The surface that this binder covered on large ribosomal subunit protein uL14 was a patch of strands and neighboring loops, where methionine, isoleucine and valine side chains lay among polar groups and many positively charged lysines and arginines.

Target sequence: MIQMQSVLEVADNSGAKRVMCIKVLGGSKRRYARIGDLIKVTVKQALPRSSDDRRGAARGREEVRKGNVYNAVVVRSRSGIRRPDGTLVKFDRNAAVLLSNKKEPLGTRIFGPVPHELRAKDFTKIISLAPEVI

The 70-residue minibinder met this surface with an opening loop, two helices and the loop between them.

Starting sequence: GFKFDFDSDLDDDIIENFLITMLEMIEEYEEDVANGDADEEDREYLRFLRRNYRQYMREYERRMRRKRRQ

Folding the sequences together gives this model.
Amino acid sequence: MIQMQSVLEVADNSGAKRVMCIKVLGGSKRRYARIGDLIKVTVKQALPRSSDDRRGAARGREEVRKGNVYNAVVVRSRSGIRRPDGTLVKFDRNAAVLLSNKKEPLGTRIFGPVPHELRAKDFTKIISLAPEVI
Amino acid sequence: GFKFDFDSDLDDDIIENFLITMLEMIEEYEEDVANGDADEEDREYLRFLRRNYRQYMREYERRMRRKRRQ
Repeated sequence: MIQMQSVLEVADNSGAKRVMCIKVLGGSKRRYARIGDLIKVTVKQALPRSSDDRRGAARGREEVRKGNVYNAVVVRSRSGIRRPDGTLVKFDRNAAVLLSNKKEPLGTRIFGPVPHELRAKDFTKIISLAPEVI
Repeated sequence: GFKFDFDSDLDDDIIENFLITMLEMIEEYEEDVANGDADEEDREYLRFLRRNYRQYMREYERRMRRKRRQ
């Protein structure tokens, strides 16, 4: 499960590569986040920006920098998700998608698989942008 | 239990964000303890938060002292 100090890879093209969880959102005394839960993260590693990214970013206005703080949603976790038929879907790495203040993805693309349970949590944009829904 | 993984490679801004957040959470848990609203898992997490806070604060202070000597 995701908690304070957990490191997650970023599964979008927002410009962040790795983030660290600094707080689990969603209520008082929340200590653990599961897939579909909101977290607050700080950027540990940001990707260098290319000329093509700069041209697109000039229209999008979103600039992700190391040390900045963002909201994010957990889209993959090593602990996984248990389904009603008893199966457990686990992932090799923890992953998050960075969000705006309006709970919309900061990036325009999602990398790797996401679990369909995100749809029930109102992350339909993430589902539609993902290359694989499992 | 809660695992402590101190990361000394974090930038000053990241450490500051972490310290601010940890201090806020420590204050919330301390209030719950004082009001009798904390169970044993809450107390364990408070100890974890305090350990993390102290370790990152020591690193932050060390960096600030180094900058002043420059």

Each design made changes to the template, meaning the best binder so far. All structures and outcomes here were computed, and none was measured at the bench.

The first design combined Ile14→Gln and Tyr29→Pro and ranked lower than the starting binder. In the first helix, Ile14 had rested against the target's Thr42 and Gly67, and Tyr29 against its Lys29 and Arg31. The variant could not be placed reliably, though a lost hydrophobic contact and a helix-disrupting proline were both plausible causes.

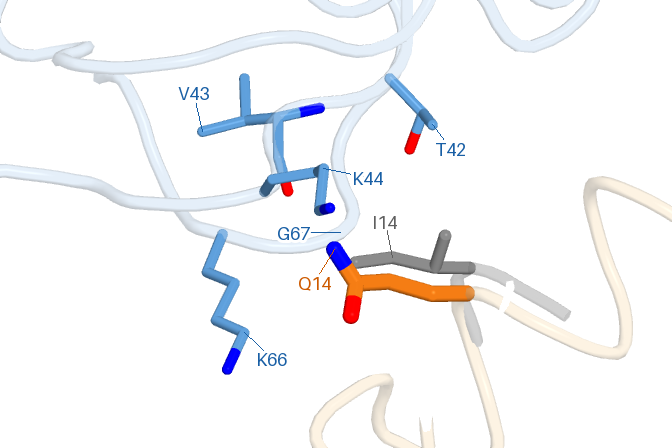
Ile14→Gln, overlaid on the template's pose near target Thr42 and Gly67, with the old side chain gray, the new one orange and target residues blue. These views use one predicted model apiece and draw its polar contacts as dashes; some don't hold up in repeat predictions, and the text doesn't count them.

Leu10→Ile with Thr21→Asp was computed to be unfavorable. Leu10, in the opening loop, had touched target Met20, and Thr21, in the first helix, target Lys23. Aspartate might seem a natural partner for that lysine, but no dependable binding geometry emerged.

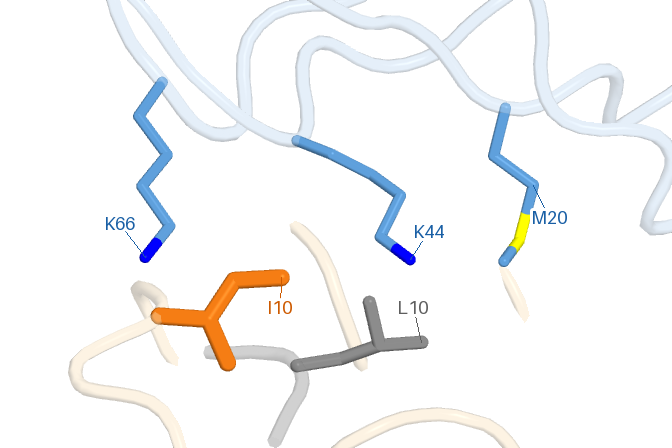
Leu10→Ile, overlaid on the template's pose near target Met20 and Lys44.

Thr21→Ala alone ranked far higher and became the template. Where threonine had leaned on target Lys23, alanine settled against target Ile22, and the binder's Glu24 and Glu28 gained salt bridges to Lys23. The smaller side chain probably left the lysine room to reach those acids.

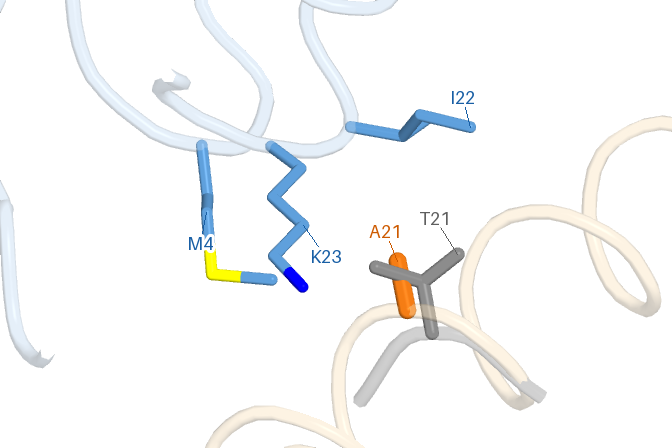
Thr21→Ala beside target Ile22 and Lys23.

Asp5→Glu was expected to reduce affinity. Both versions of this loop residue hydrogen-bonded to target Gln5 through the backbone, so the contacts did not explain the drop.

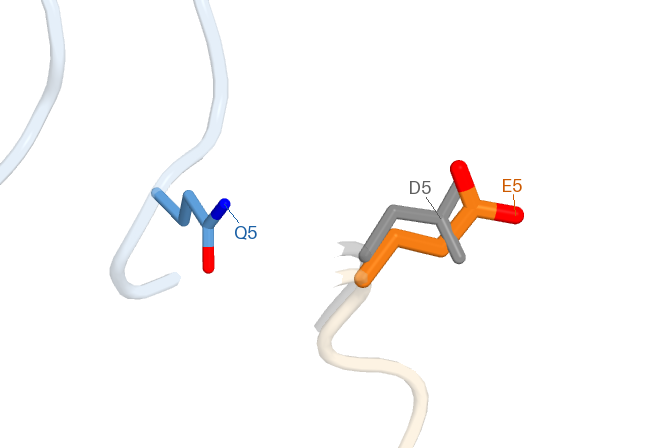
Asp5→Glu beside target Gln5.

Phe4→Asn, Phe18→Tyr and Met22→Leu together left the ranking about level and were not kept. Loop position 4 had no lasting contact either way. In the first helix, Tyr18 covered the target's Met4, Gln5, Met20 and Ile22 as phenylalanine had, and Leu22 still met target Met4. Similar side chains apparently did similar jobs.

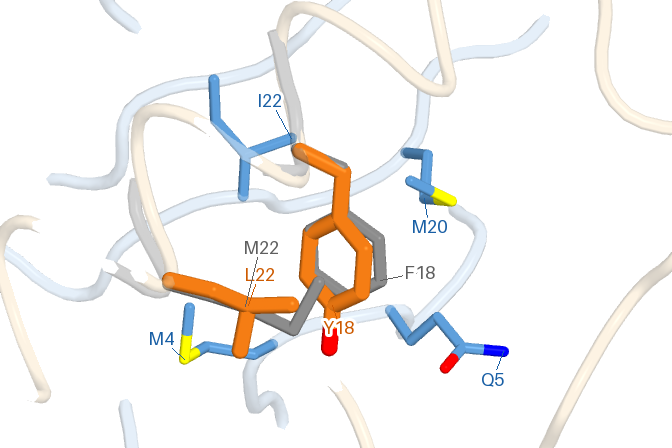
Phe18→Tyr and Met22→Leu among target Met4, Gln5, Met20 and Ile22.

In the second helix, Tyr45→Trp with Tyr56→Leu ranked lower. Tryptophan still lay against target Arg31, but the binder's Tyr29 and Asp42 lost their polar bonds to that arginine, and Leu56 could not replace tyrosine's hydrogen bond to target Gln5. Losses at either site may have mattered.

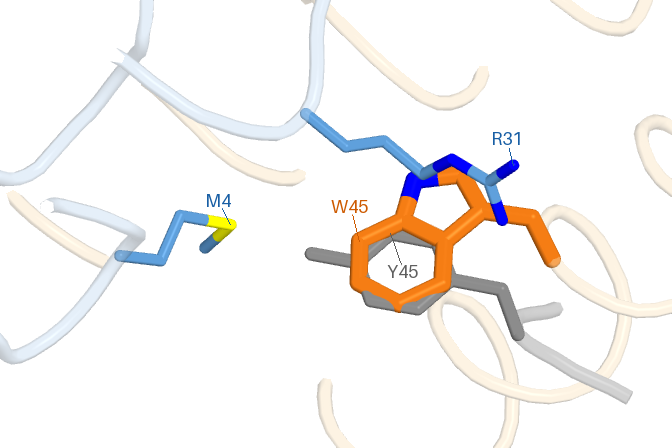
Tyr45→Trp near target Met4 and Arg31.

Phe4→Tyr and Asp7→Glu, both in the opening loop, were computed to be strongly unfavorable. Tyr4 only grazed target Gln5, and Glu7 preserved the salt bridge to target Lys44, while the binder's Leu10 slipped off that lysine. These small shifts did not account for so large a penalty.

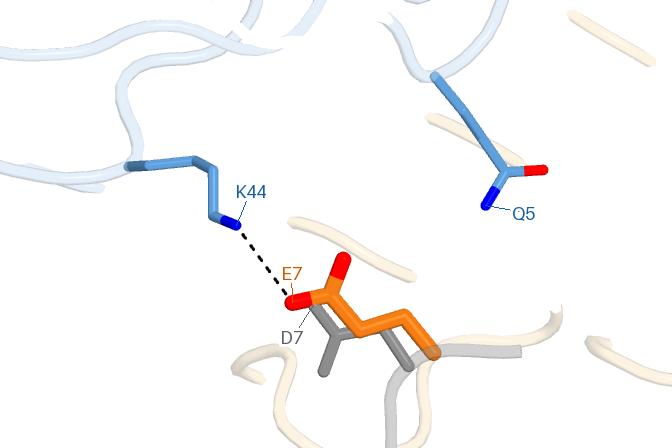
Asp7→Glu near target Gln5 and Lys44.

A design carrying Phe4→Val, Asp5→Thr and Asp13→Tyr ranked lower. Thr5 added a hydrogen bond to target Gln5, but neither Val4 nor Tyr13 held a contact, and the binder's Asp32 lost its salt bridge to target Lys29. Removing two acids may have weakened attraction to this positive surface.

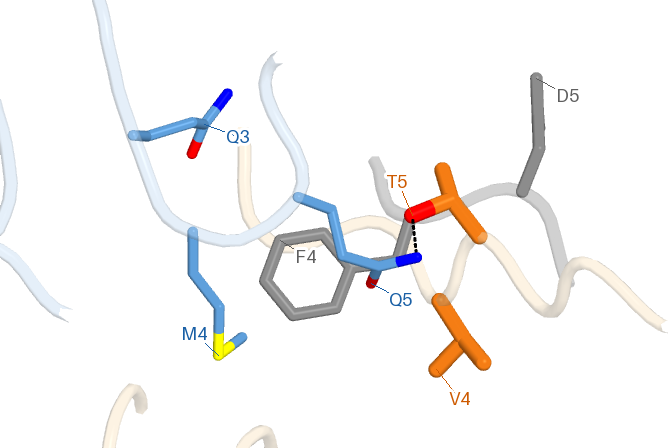
Asp5→Thr and Phe4→Val beside target Gln3, Met4 and Gln5.

Phe2→Tyr, Phe18→Tyr and Glu41→Asp were together expected to enhance affinity, and all three entered the template. Phe2 had only brushed the target's Arg31 and Tyr32, whereas Tyr2 hydrogen-bonded to Arg31. Tyr18 retained its ring contacts and added a hydrogen bond to target Gln5, while Asp41, in the second helix, kept the salt bridge to Arg31 with less packing. The new bonds may have helped, but no change could be credited alone, and Tyr18 had already appeared in a neutral design without that bond.

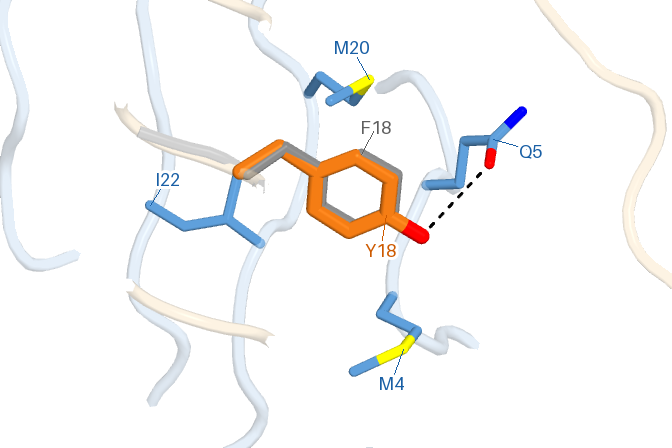
Phe18→Tyr among target Met4, Gln5, Met20 and Ile22.

Ile14→Asn, Tyr29→Asp and Asp42→Arg ranked far below this new template. Ile14 had contacted the target's Thr42, Lys44 and Lys66, while Tyr29 and Asp42 both held its Lys29 and Arg31. No convincing complex was predicted. Arginine at position 42 probably faced like charges, and the other changes removed packing surface.

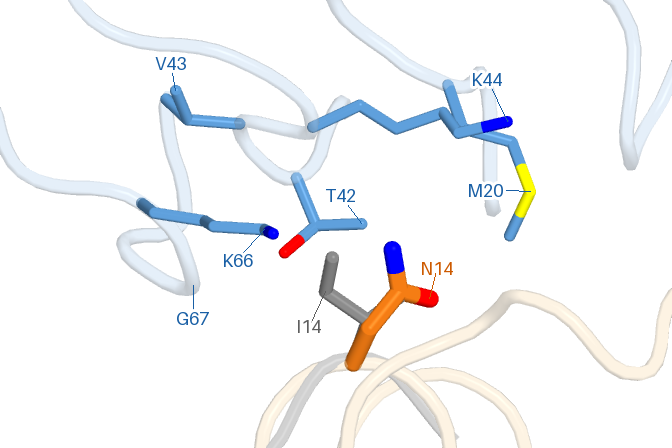
Ile14→Asn, overlaid on the template's pose near target Thr42, Lys44 and Lys66.

Pairing Asp11→Val with Asp41→Glu was expected to reduce affinity sharply. The aspartates had formed salt bridges with target Lys66 and Arg31, respectively, and the variant's placement was uncertain. Since Glu41 had served in earlier templates, the loss of the loop's charge at position 11 was the likelier cause.

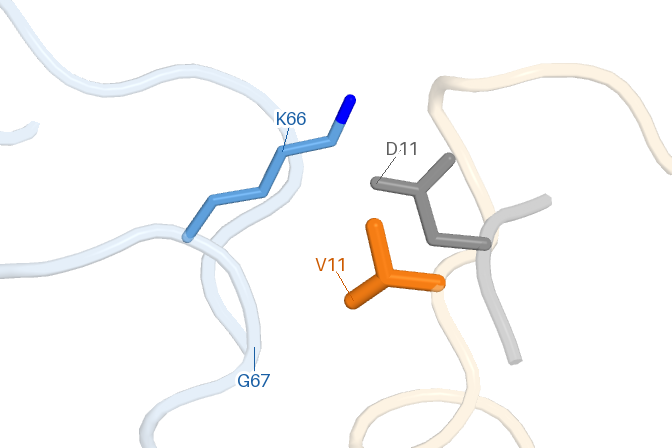
Asp11→Val beside target Lys66 and Gly67.

On its own, Glu28→Lys was computed to be highly unfavorable. From the first helix, glutamate had paired with target Lys23 and hydrogen-bonded to the backbone of target Lys29. Lysine merely rested on target Ser28, and the charge reversal probably turned attraction into repulsion.

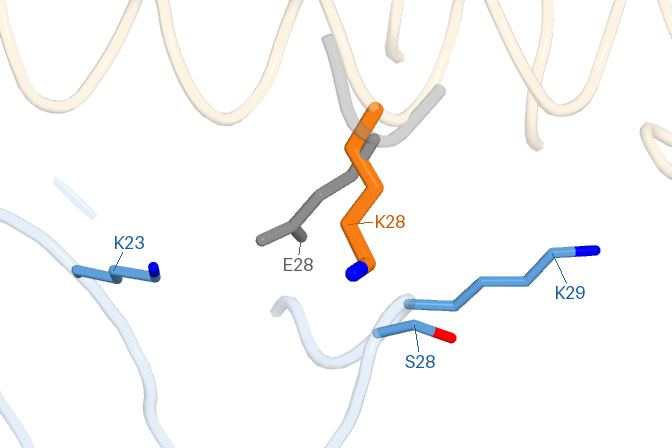
Glu28→Lys near target Lys23, Ser28 and Lys29.

Tyr18→Glu with Glu28→Met ranked far lower. The new contacts could not be trusted, but the old ones suggested two problems: a charge replaced the ring covering target Met4, Met20 and Ile22, and target Lys23 lost an acidic partner.

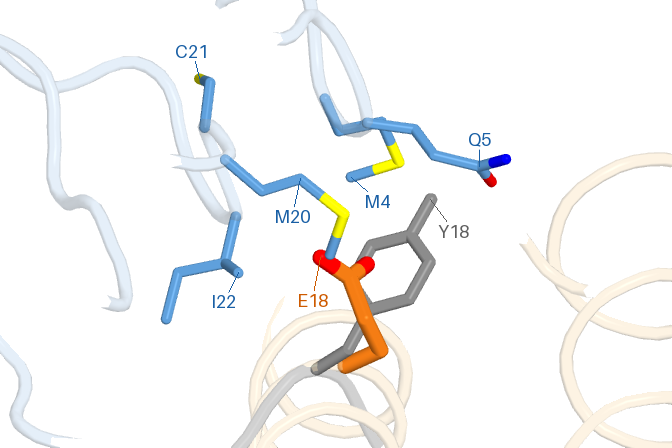
Tyr18→Glu, overlaid on the template's pose near target Met4, Met20 and Ile22.

At the same positions, Tyr18→Arg and Glu28→Leu were expected to reduce affinity greatly. Again the binder found no well-defined placement. Neither charge seemed to suit the largely hydrophobic patch beneath position 18, although both designs also gave up the acid at 28.

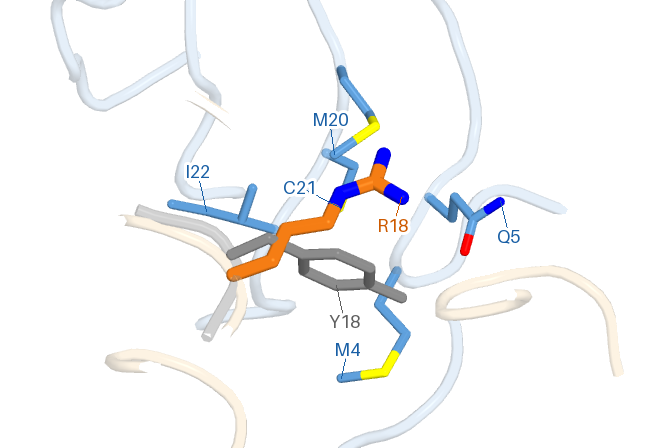
Tyr18→Arg, overlaid on the template's pose near target Met4, Met20 and Ile22.

Asp11→Trp plus Leu49→Met ranked far lower. Asp11 had paired with target Lys66, and Leu49, in the second helix, had touched target Met4. With no reliable complex to inspect, losing the salt bridge was a reasonable guess, consistent with the earlier valine at position 11.

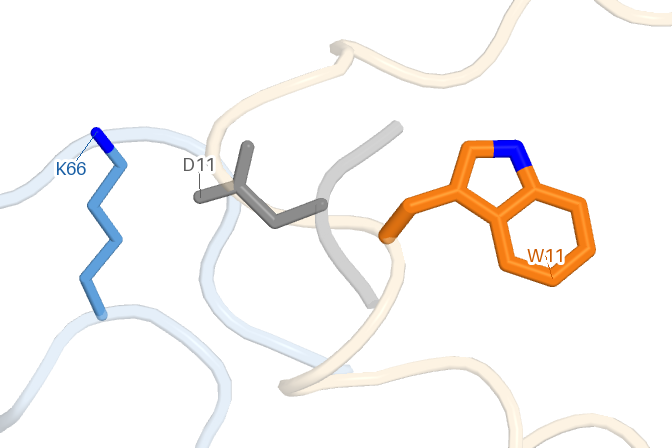
Asp11→Trp beside target Lys66.

Ile14→Val and Ala21→Val were computed to be very unfavorable together. Val14 still reached the target's Thr42 but no longer its Lys44 or Lys66. Val21 touched target Lys23 as well as Ile22, and the salt bridges from the binder's Glu24 and Glu28 to that lysine vanished. This echoed the original threonine, suggesting that a branched side chain at 21 obstructed the pairing.

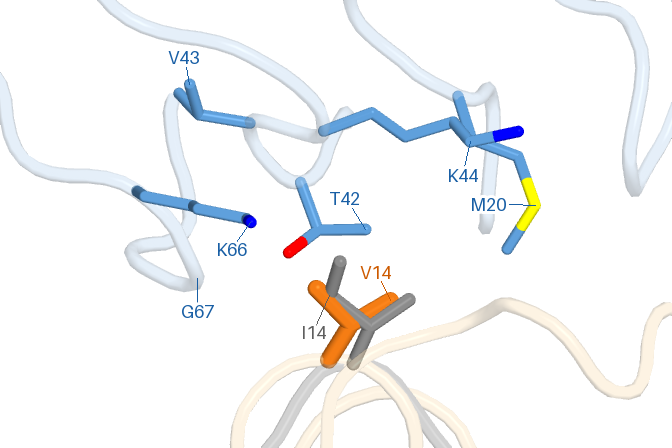
Ile14→Val near target Thr42, Lys44 and Lys66.

The single change Asp7→Thr ranked far lower. The loop's salt bridge to target Lys44 disappeared with nothing in its place, and the binder's Leu49 left target Met4. Charge probably mattered here, though the earlier design containing Glu7 had fared badly even with the bridge intact.

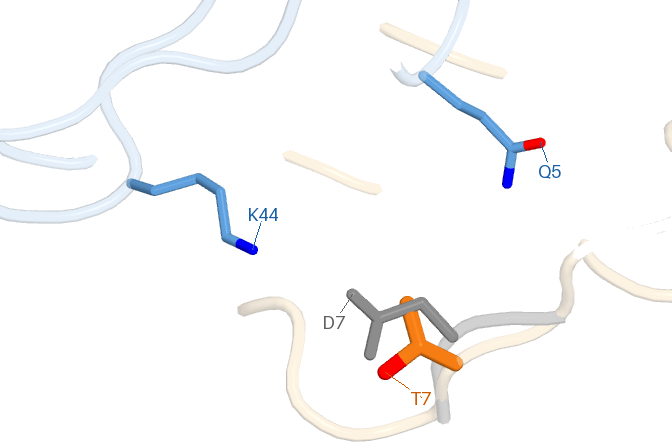
Asp7→Thr near target Gln5 and Lys44.

Combining Tyr18→Arg with Asp32→Leu was expected to reduce affinity substantially. It removed both the ring over the target's hydrophobic patch and a first-helix acid paired with target Lys29. No credible arrangement was found, and either loss could have been responsible.

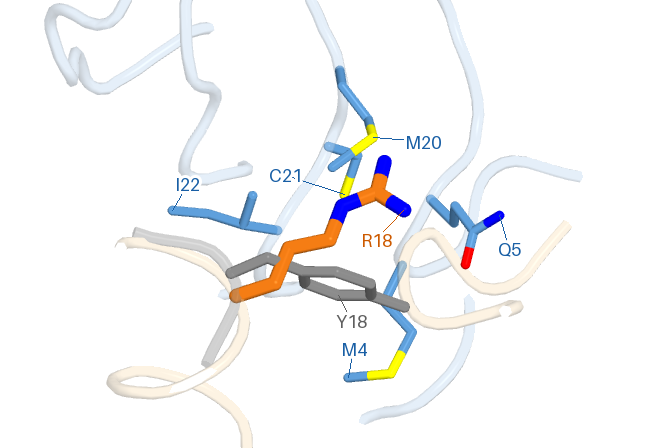
Tyr18→Arg, overlaid on the template's pose near target Met4, Gln5, Met20 and Ile22.

Glu16→Lys and Glu61→Asp, one in each helix, ranked higher and were kept. Neither position had a persistent target contact before or after. Elsewhere, the binder's Leu10 left target Lys44 and its Ile14 left target Lys66, so the contacts offered no explanation for the gain.

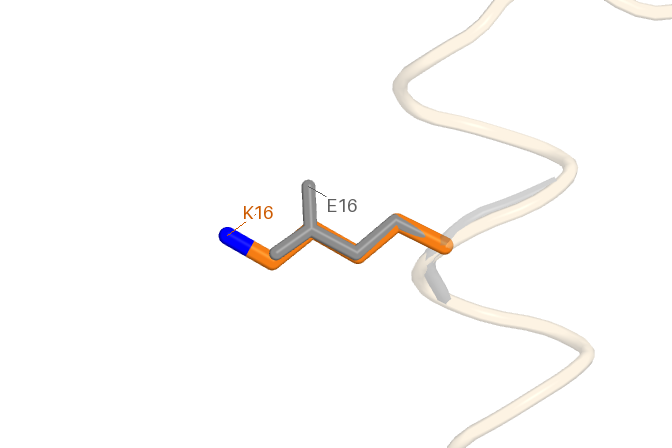
Glu16→Lys, with no target residue close enough to be drawn.

That design was the best overall. It carried Phe2→Tyr, Glu16→Lys, Phe18→Tyr, Thr21→Ala, Glu41→Asp and Glu61→Asp, ranked far higher than the start and had a confidently predicted interface.

Final sequence: GYKFDFDSDLDDDIIKNYLIAMLEMIEEYEEDVANGDADEDDREYLRFLRRNYRQYMREYDRRMRRKRRQ

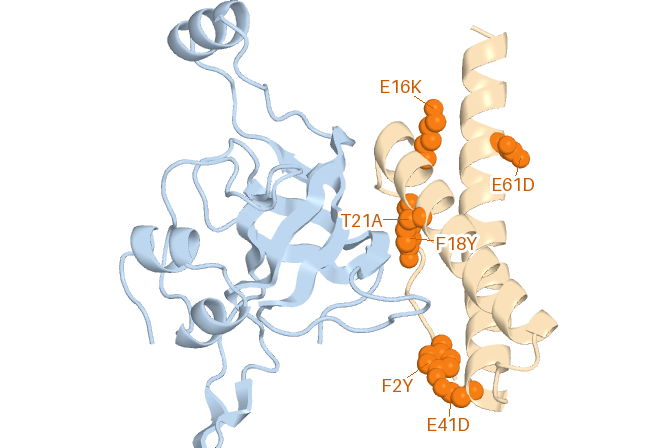
The whole final complex, with the target pale blue, the binder pale orange and side chains that differ from the start as orange spheres.

Against this target, the predictions favored a hydrophobic center flanked by acids. At the center, an aromatic ring at binder position 18 covered the target's Met4, Met20 and Ile22, supported by the binder's nonpolar Leu10, Ile14, Met22, Met25 and Leu49. A small alanine at 21 gave the clearest single gain. Around them, binder acids met target bases: Asp7 with Lys44, Asp11 with Lys66, Glu24 and Glu28 with Lys23, Asp32 and Asp42 with Lys29, and Asp41 and Asp42 with Arg31. Binder tyrosines supplied hydrogen bonds, from positions 2 and 29 to target Arg31 and from 18 and 56 to target Gln5, while the binder's Asn17 bonded to target Thr42 and Gly67.

The predictions argued most directly against giving up the acids at binder positions 7 and 28 or lengthening Asp5. Combined changes also counted against a charge at 18, a branched side chain at 21, a nonpolar residue at 11 and a smaller or polar replacement for Ile14.